# Fitting a minibinder to a bacterial nucleotidyltransferase domain

The surface covered by the binder consists of one face of a helix, a neighbouring strand and the loops at either end of that strand. It mixes exposed hydrophobic side chains with acidic groups and accessible backbone. It belongs to a bacterial polymerase beta nucleotidyltransferase domain-containing protein, and the binder is a 93-residue miniprotein.

Target: MNPFGISAKSFRLLTEAFDRYPEVEEVLVFGSRAKGNFQTGSDIDLAIKGARCTLKTAIDIAGYLNEEIPIPYYTDVVYYEGLKNEDLKAHIDRVGKPLFTPTADSVPPRSSLSR

Starting binder: QLFLFLFRFIRSLKLFVFQYRDAQDADDDDDDDDDDPHAISEEEVISLLADAIARSFRRILRRFPGLSPAARRRLFFFRVSFFFFLVREVRRR

The binder's first helix runs along the target from Glu67 and Tyr74 to Lys84 and Asn85. Its second lies against the target helix, between Lys56 and Glu68. Each mutant is compared with the parent, the leading design at that point. All structures and binding effects here are computed, so however plausible, they remain unmeasured predictions.

## 1. R11V and L48D

The predicted interaction with the target suffers badly in the R11V/L48D mutant. In the parent, binder Arg11 forms salt bridges with target Asp43 and Asp76 and leans on Tyr74, while binder Leu48 rests against target Lys56 and Ile59. The mutant has no reliable placement. Valine cannot pair with the acids, and aspartate brings a charge to a greasy contact, so either change could be responsible.

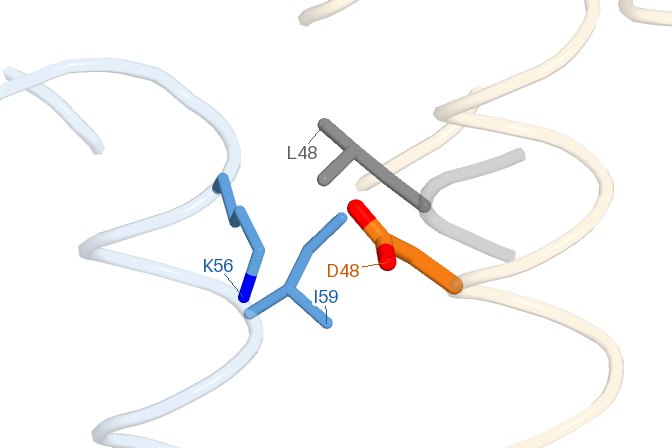
L48D beside target Lys56 and Ile59, with the old side chain in gray, the new one in orange and target residues in blue. Each close-up shows one of several predicted models, with close polar atoms joined by dashes; a bond that most other predictions lack is treated as absent in the text.

## 2. Y20R

For Y20R, the computed verdict is a large loss. Tyr20, on the binder's first helix, only grazes target Leu55, yet with arginine there the complex cannot be modelled convincingly. So small a contact hardly explains this; perhaps the ring supports the binder's fold, or a charge is unwelcome near the leucine.

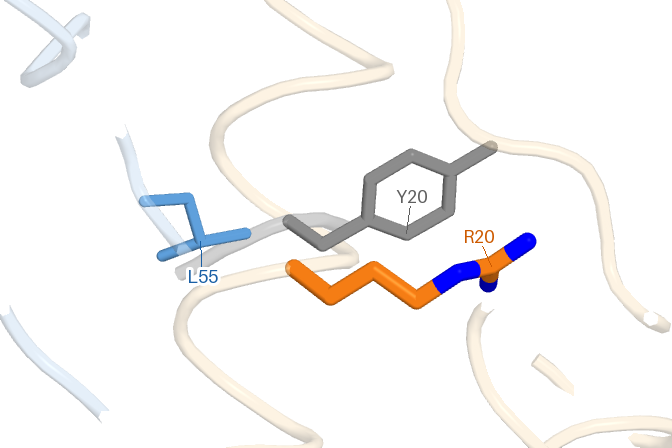
Y20R near target Leu55.

## 3. F5Y

The F5Y mutant shows reduced predicted binding. Phe5, early in the binder's first helix, lies against target Glu67, whereas tyrosine scarcely reaches it. Binder Phe16 also loses touch with target Val77. The added hydroxyl seems to disturb the ring's seating without earning a hydrogen bond in return.

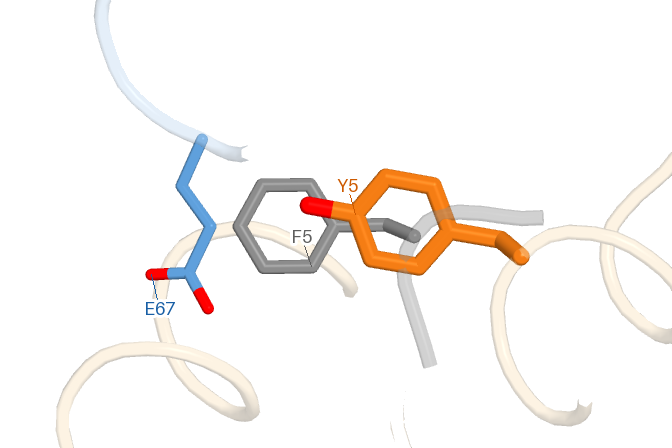
F5Y beside target Glu67.

## 4. L48I

L48I is expected to raise affinity for the target. On the second helix, isoleucine keeps the leucine's contact with target Lys56 but gives up Ile59. Along the first helix, binder Ser12 gains hydrogen bonds to target Asn66 and Tyr74, and binder Leu13 meets target Ile59, while binder Phe16 leaves target Ala58, Ala62 and Val77.

Since position 48 itself loses contact, the benefit may come from the β-branched side chain letting the helices settle differently. This mutant becomes the parent.

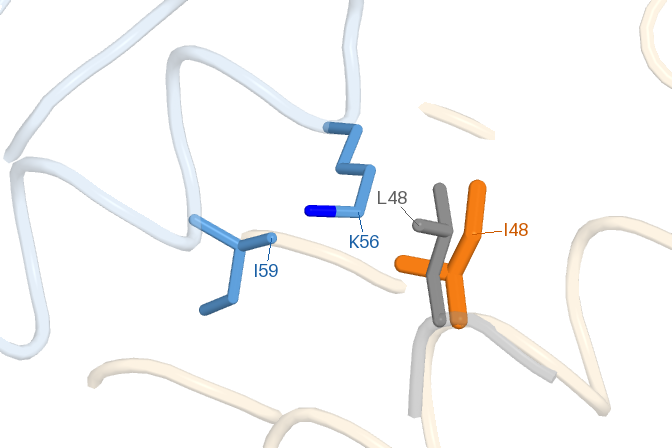
L48I with target Lys56 and Ile59.

## 5. F64S

With F64S, the modelled interaction suffers severely. Phe64 sits in the loop after the binder's second helix and has no persistent partner on the target, yet the serine mutant finds no trustworthy binding position. Interface contacts offer no explanation. The ring may help hold the binder together, which a small polar side chain would do poorly.

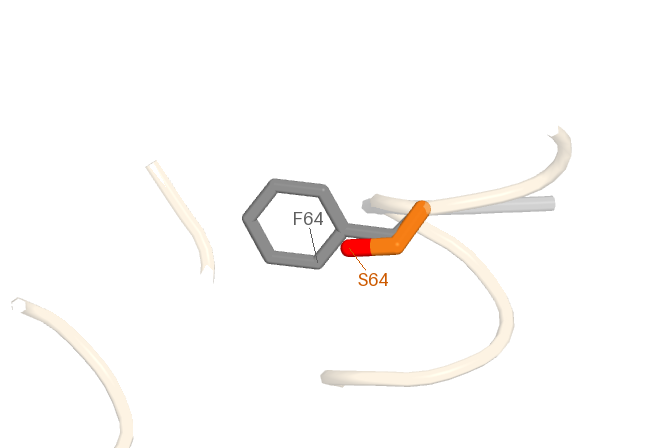
F64S, with the mutant laid onto the parent's pose and no target residue close enough to draw.

## 6. S12T and A52T

The predicted verdict on S12T with A52T is a gain. Binder Thr12 preserves the serine's hydrogen bonds to target Asn66 and Tyr74, including the backbone bond to Tyr74, and now also nestles against Ala62. On the second helix, Thr52 sits against target Ile59, which alanine only brushed, while binder Leu13 lets go of it.

Both threonines plausibly fill a little spare room, and at position 12 the extra methyl comes without sacrificing the hydroxyl. Neither is tested alone, so the credit cannot be divided. Both are carried forward with Ile48.

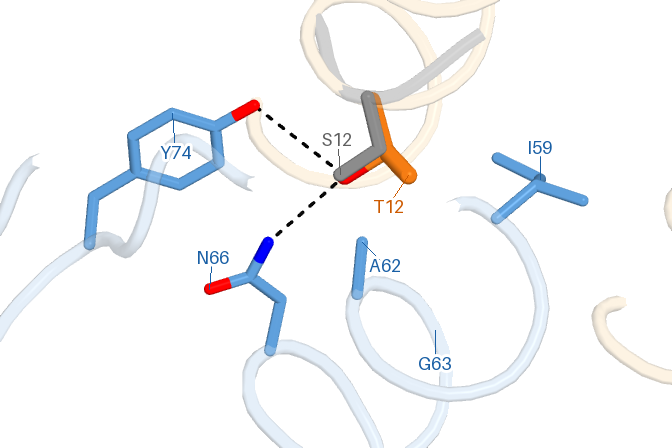
S12T among target Ile59, Ala62, Gly63, Asn66 and Tyr74.

## 7. Q1N

The Q1N mutant shows essentially unchanged predicted binding. Neither amide engages the target from the binder's N-terminus, so shortening the side chain probably has little to affect. The parent keeps Gln1.

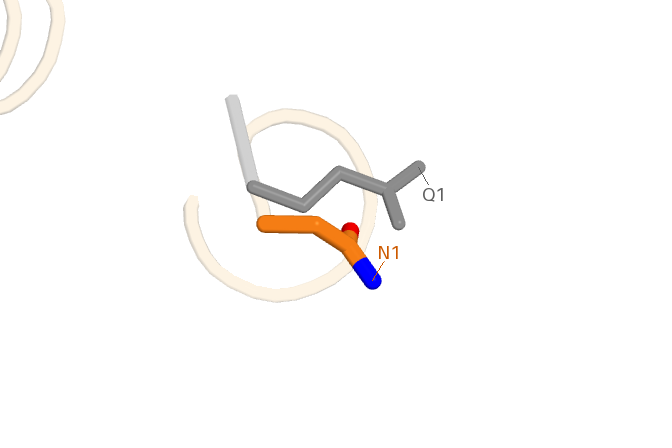
Q1N, with no target residue close enough to draw.

## 8. D51E and R72V

Together, D51E and R72V are expected to leave affinity about where it is. On the binder's second helix, Asp51 makes no lasting contact, and the longer glutamate just reaches target Lys56. Position 72, on the third helix, stays clear of the target as either arginine or valine. Neither change is kept.

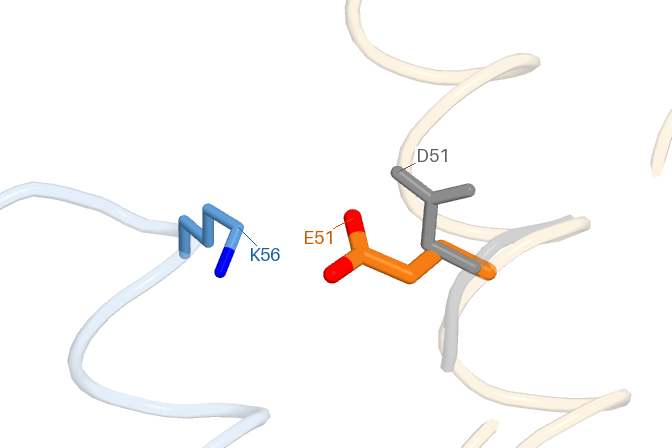
D51E near target Lys56.

## 9. D51E

The computed interaction is largely unaffected by D51E alone. Here binder Glu51 forms a salt bridge with target Lys56, which the aspartate does not. The pairing may gain little over leaving both charges in water. The similar outcome with and without R72V suggests that change is neutral too, and the parent stands.

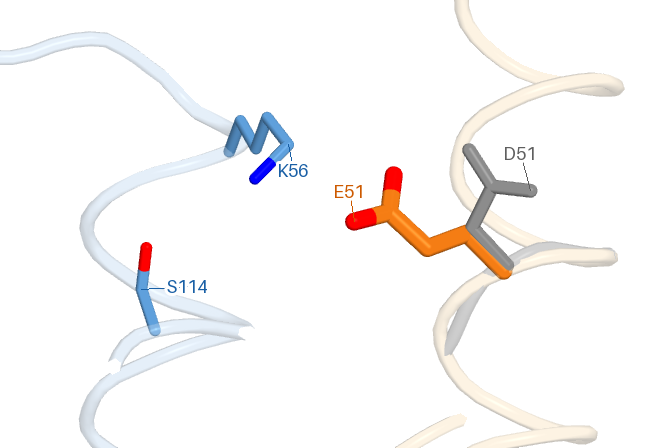
D51E with target Lys56 and Ser114.

## 10. L15S

For L15S, the modelled verdict is neutral. Binder Leu15 lies against target Asp76, and serine replaces that contact with a hydrogen bond. Binder Arg11 loses its salt bridge to the same aspartate but gains a backbone hydrogen bond with target Tyr74, and binder Arg8 finds the backbone of target Ile71. Meanwhile, binder Thr12 drops one bond to target Tyr74, and binder Asp22 releases the backbone of target Lys84. The exchanges apparently balance, and Leu15 stays.

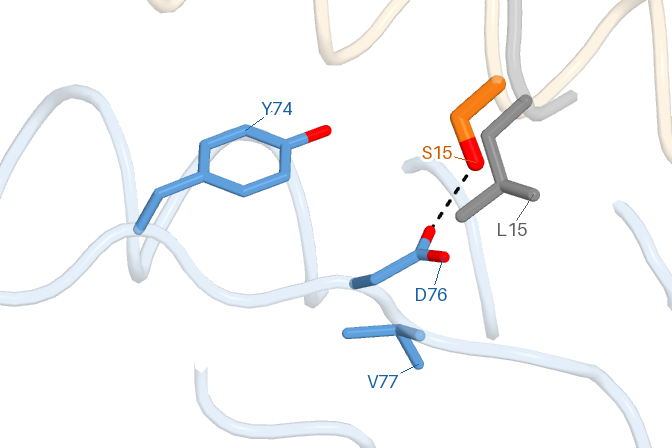
L15S beside target Tyr74, Asp76 and Val77.

## 11. F9N and R59M

The F9N/R59M mutant shows sharply reduced predicted binding. Binder Phe9 only skims target Glu67, while asparagine presses closer and hydrogen-bonds to it. Binder Arg59 lies along that glutamate, forms salt bridges with target Glu67 and Glu68, and hydrogen-bonds to the backbone of Gly63. Methionine retains only the packing against Glu67.

Binder Arg55 switches from target Asp60 to Glu68, moving away from Lys56. Binder Arg8 gains the backbone of target Asn66, and binder Thr12 loses a bond to target Tyr74. Removing the guanidinium at 59 is a likely cost, though losing the ring at 9 may also matter.

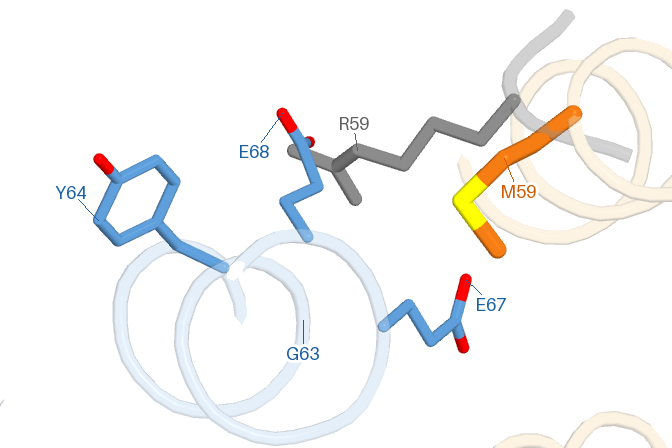
R59M facing target Gly63, Tyr64, Glu67 and Glu68.

## 12. E89Q

E89Q is expected to leave affinity essentially intact. This position on the binder's third helix has no stable contact with the target as acid or amide, so its charge appears unimportant for recognition. The change is not adopted.

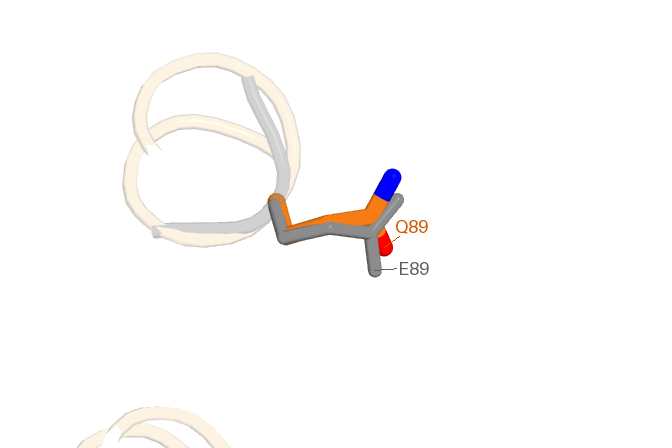
E89Q, with no target residue close enough to draw.

## 13. R59F and R63K

The predicted interaction suffers greatly with R59F and R63K. Like methionine, phenylalanine at binder position 59 still covers target Glu67 but forfeits the salt bridges and the bond to Gly63. Binder Arg63 makes only a glancing contact with target Glu67 in this parent, and lysine loses even that. Binder Thr12 also releases target Asn66, while binder Arg55 moves away from target Lys56.

Both mutants lacking Arg59 fare much worse, suggesting that bulk cannot replace charge at this acidic patch, although each carries a second change.

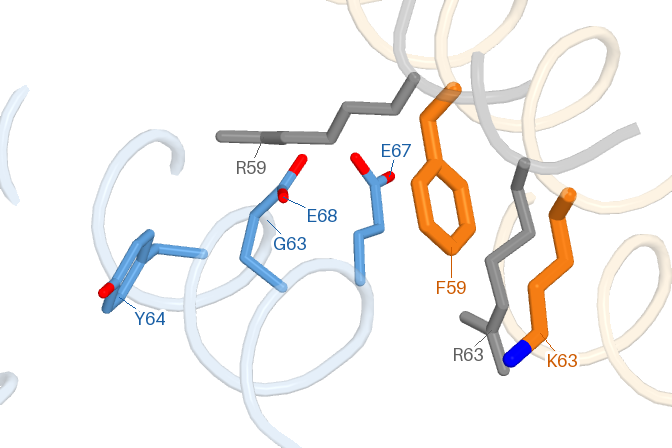
R59F and R63K near target Gly63, Tyr64, Glu67 and Glu68.

## 14. F5P

The computed verdict on F5P is a loss. Proline gives up the contact that binder Phe5 makes with target Glu67. Binder Arg59 also loses the backbone of target Gly63, and binder Arg62 loses its salt bridge to target Glu68. Proline may distort the helix, but tyrosine also weakens the Glu67 contact and the prediction, so a well-seated ring seems the common requirement.

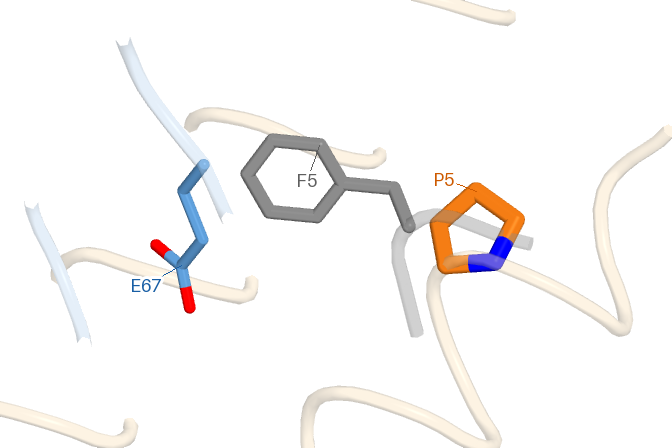
F5P near target Glu67.

## 15. F9Y and Q19W

The F9Y/Q19W mutant shows greatly reduced predicted binding. In the parent, binder Gln19 fits against target Leu55 and Val78 and hydrogen-bonds to the backbone of Val77 and Tyr79, while binder Phe9 merely grazes target Glu67. The mutant yields no dependable complex. Tryptophan is much bulkier and cannot act as both donor and acceptor as an amide does, making it the likelier cause, but a contribution from Tyr9 cannot be excluded.

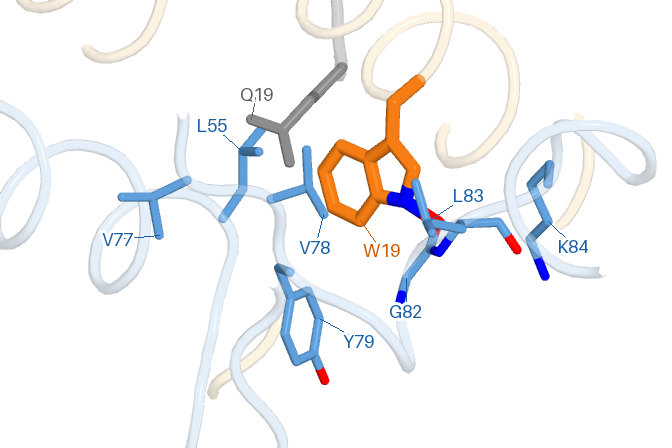
Q19W by target Leu55, Val77, Val78, Tyr79 and Lys84.

## 16. R8Q and D22E

R8Q with D22E is expected to lower affinity substantially. Binder Gln8 rests on target Tyr74 as the arginine does, though without the charge. Binder Asp22 tucks against target Lys84 and Asn85 and hydrogen-bonds to the backbone of both; glutamate keeps contact and a hydrogen bond only with Asn85. Binder Arg59 also loses its bond to target Gly63. The longer acid probably overshoots the loop backbone, but its effect cannot be separated from that of R8Q.

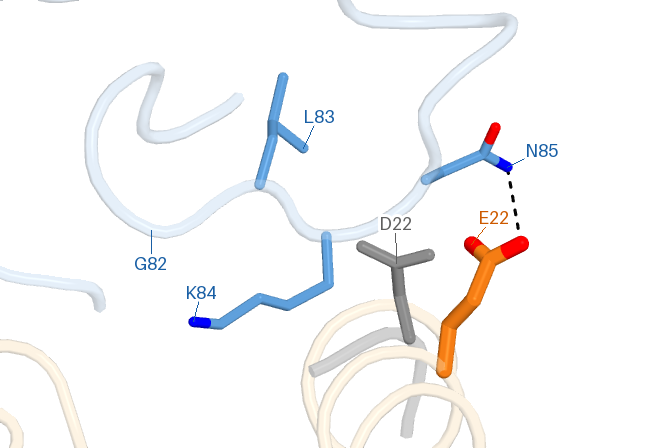
D22E beside target Gly82, Leu83, Lys84 and Asn85.

## The resulting design and what the target wants

The best design is the sixth mutant, carrying S12T, L48I and A52T. Its interface is modelled with confidence, and its predicted binding is far better than that of the starting binder.

Final binder: QLFLFLFRFIRTLKLFVFQYRDAQDADDDDDDDDDDPHAISEEEVISILADTIARSFRRILRRFPGLSPAARRRLFFFRVSFFFFLVREVRRR

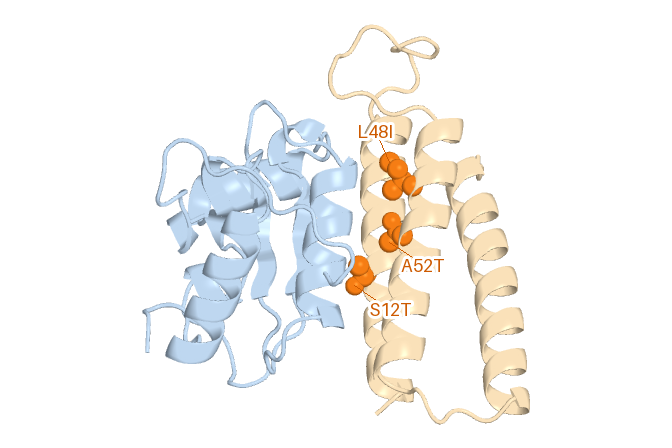
The final complex, with the target in pale blue, the binder in pale orange and side chains that differ from the start as orange spheres.

The predictions favor a binder that meets the target's acids with arginines: Arg11 at Asp43 and Asp76, Arg55 at Asp60, Arg59 at Glu67 and Glu68, and Arg62 at Glu68. They favor compact polar side chains where backbone is accessible, with binder Gln19 on the target strand and binder Asp22 at the Lys84–Asn85 loop. Much of this rests on modelled contacts and paired changes.

Between these anchors, modest β-branched residues fare well: binder Thr12 by target Ala62, Asn66 and Tyr74, binder Ile48 by target Lys56, and binder Thr52 by target Ile59. Binder Phe16 covers target Leu55 and Ile59, and phenylalanine is preferred at binder position 5, against target Glu67.

The predictions argue against stripping charge from binder positions 11 and 59, enlarging 19 or 22, or replacing Tyr20 with arginine or Phe64 with serine, little as those rings touch the target. Binder positions 1, 15, 51, 72 and 89 tolerate the changes tried, and a new salt bridge or hydrogen bond does not by itself promise better predicted binding.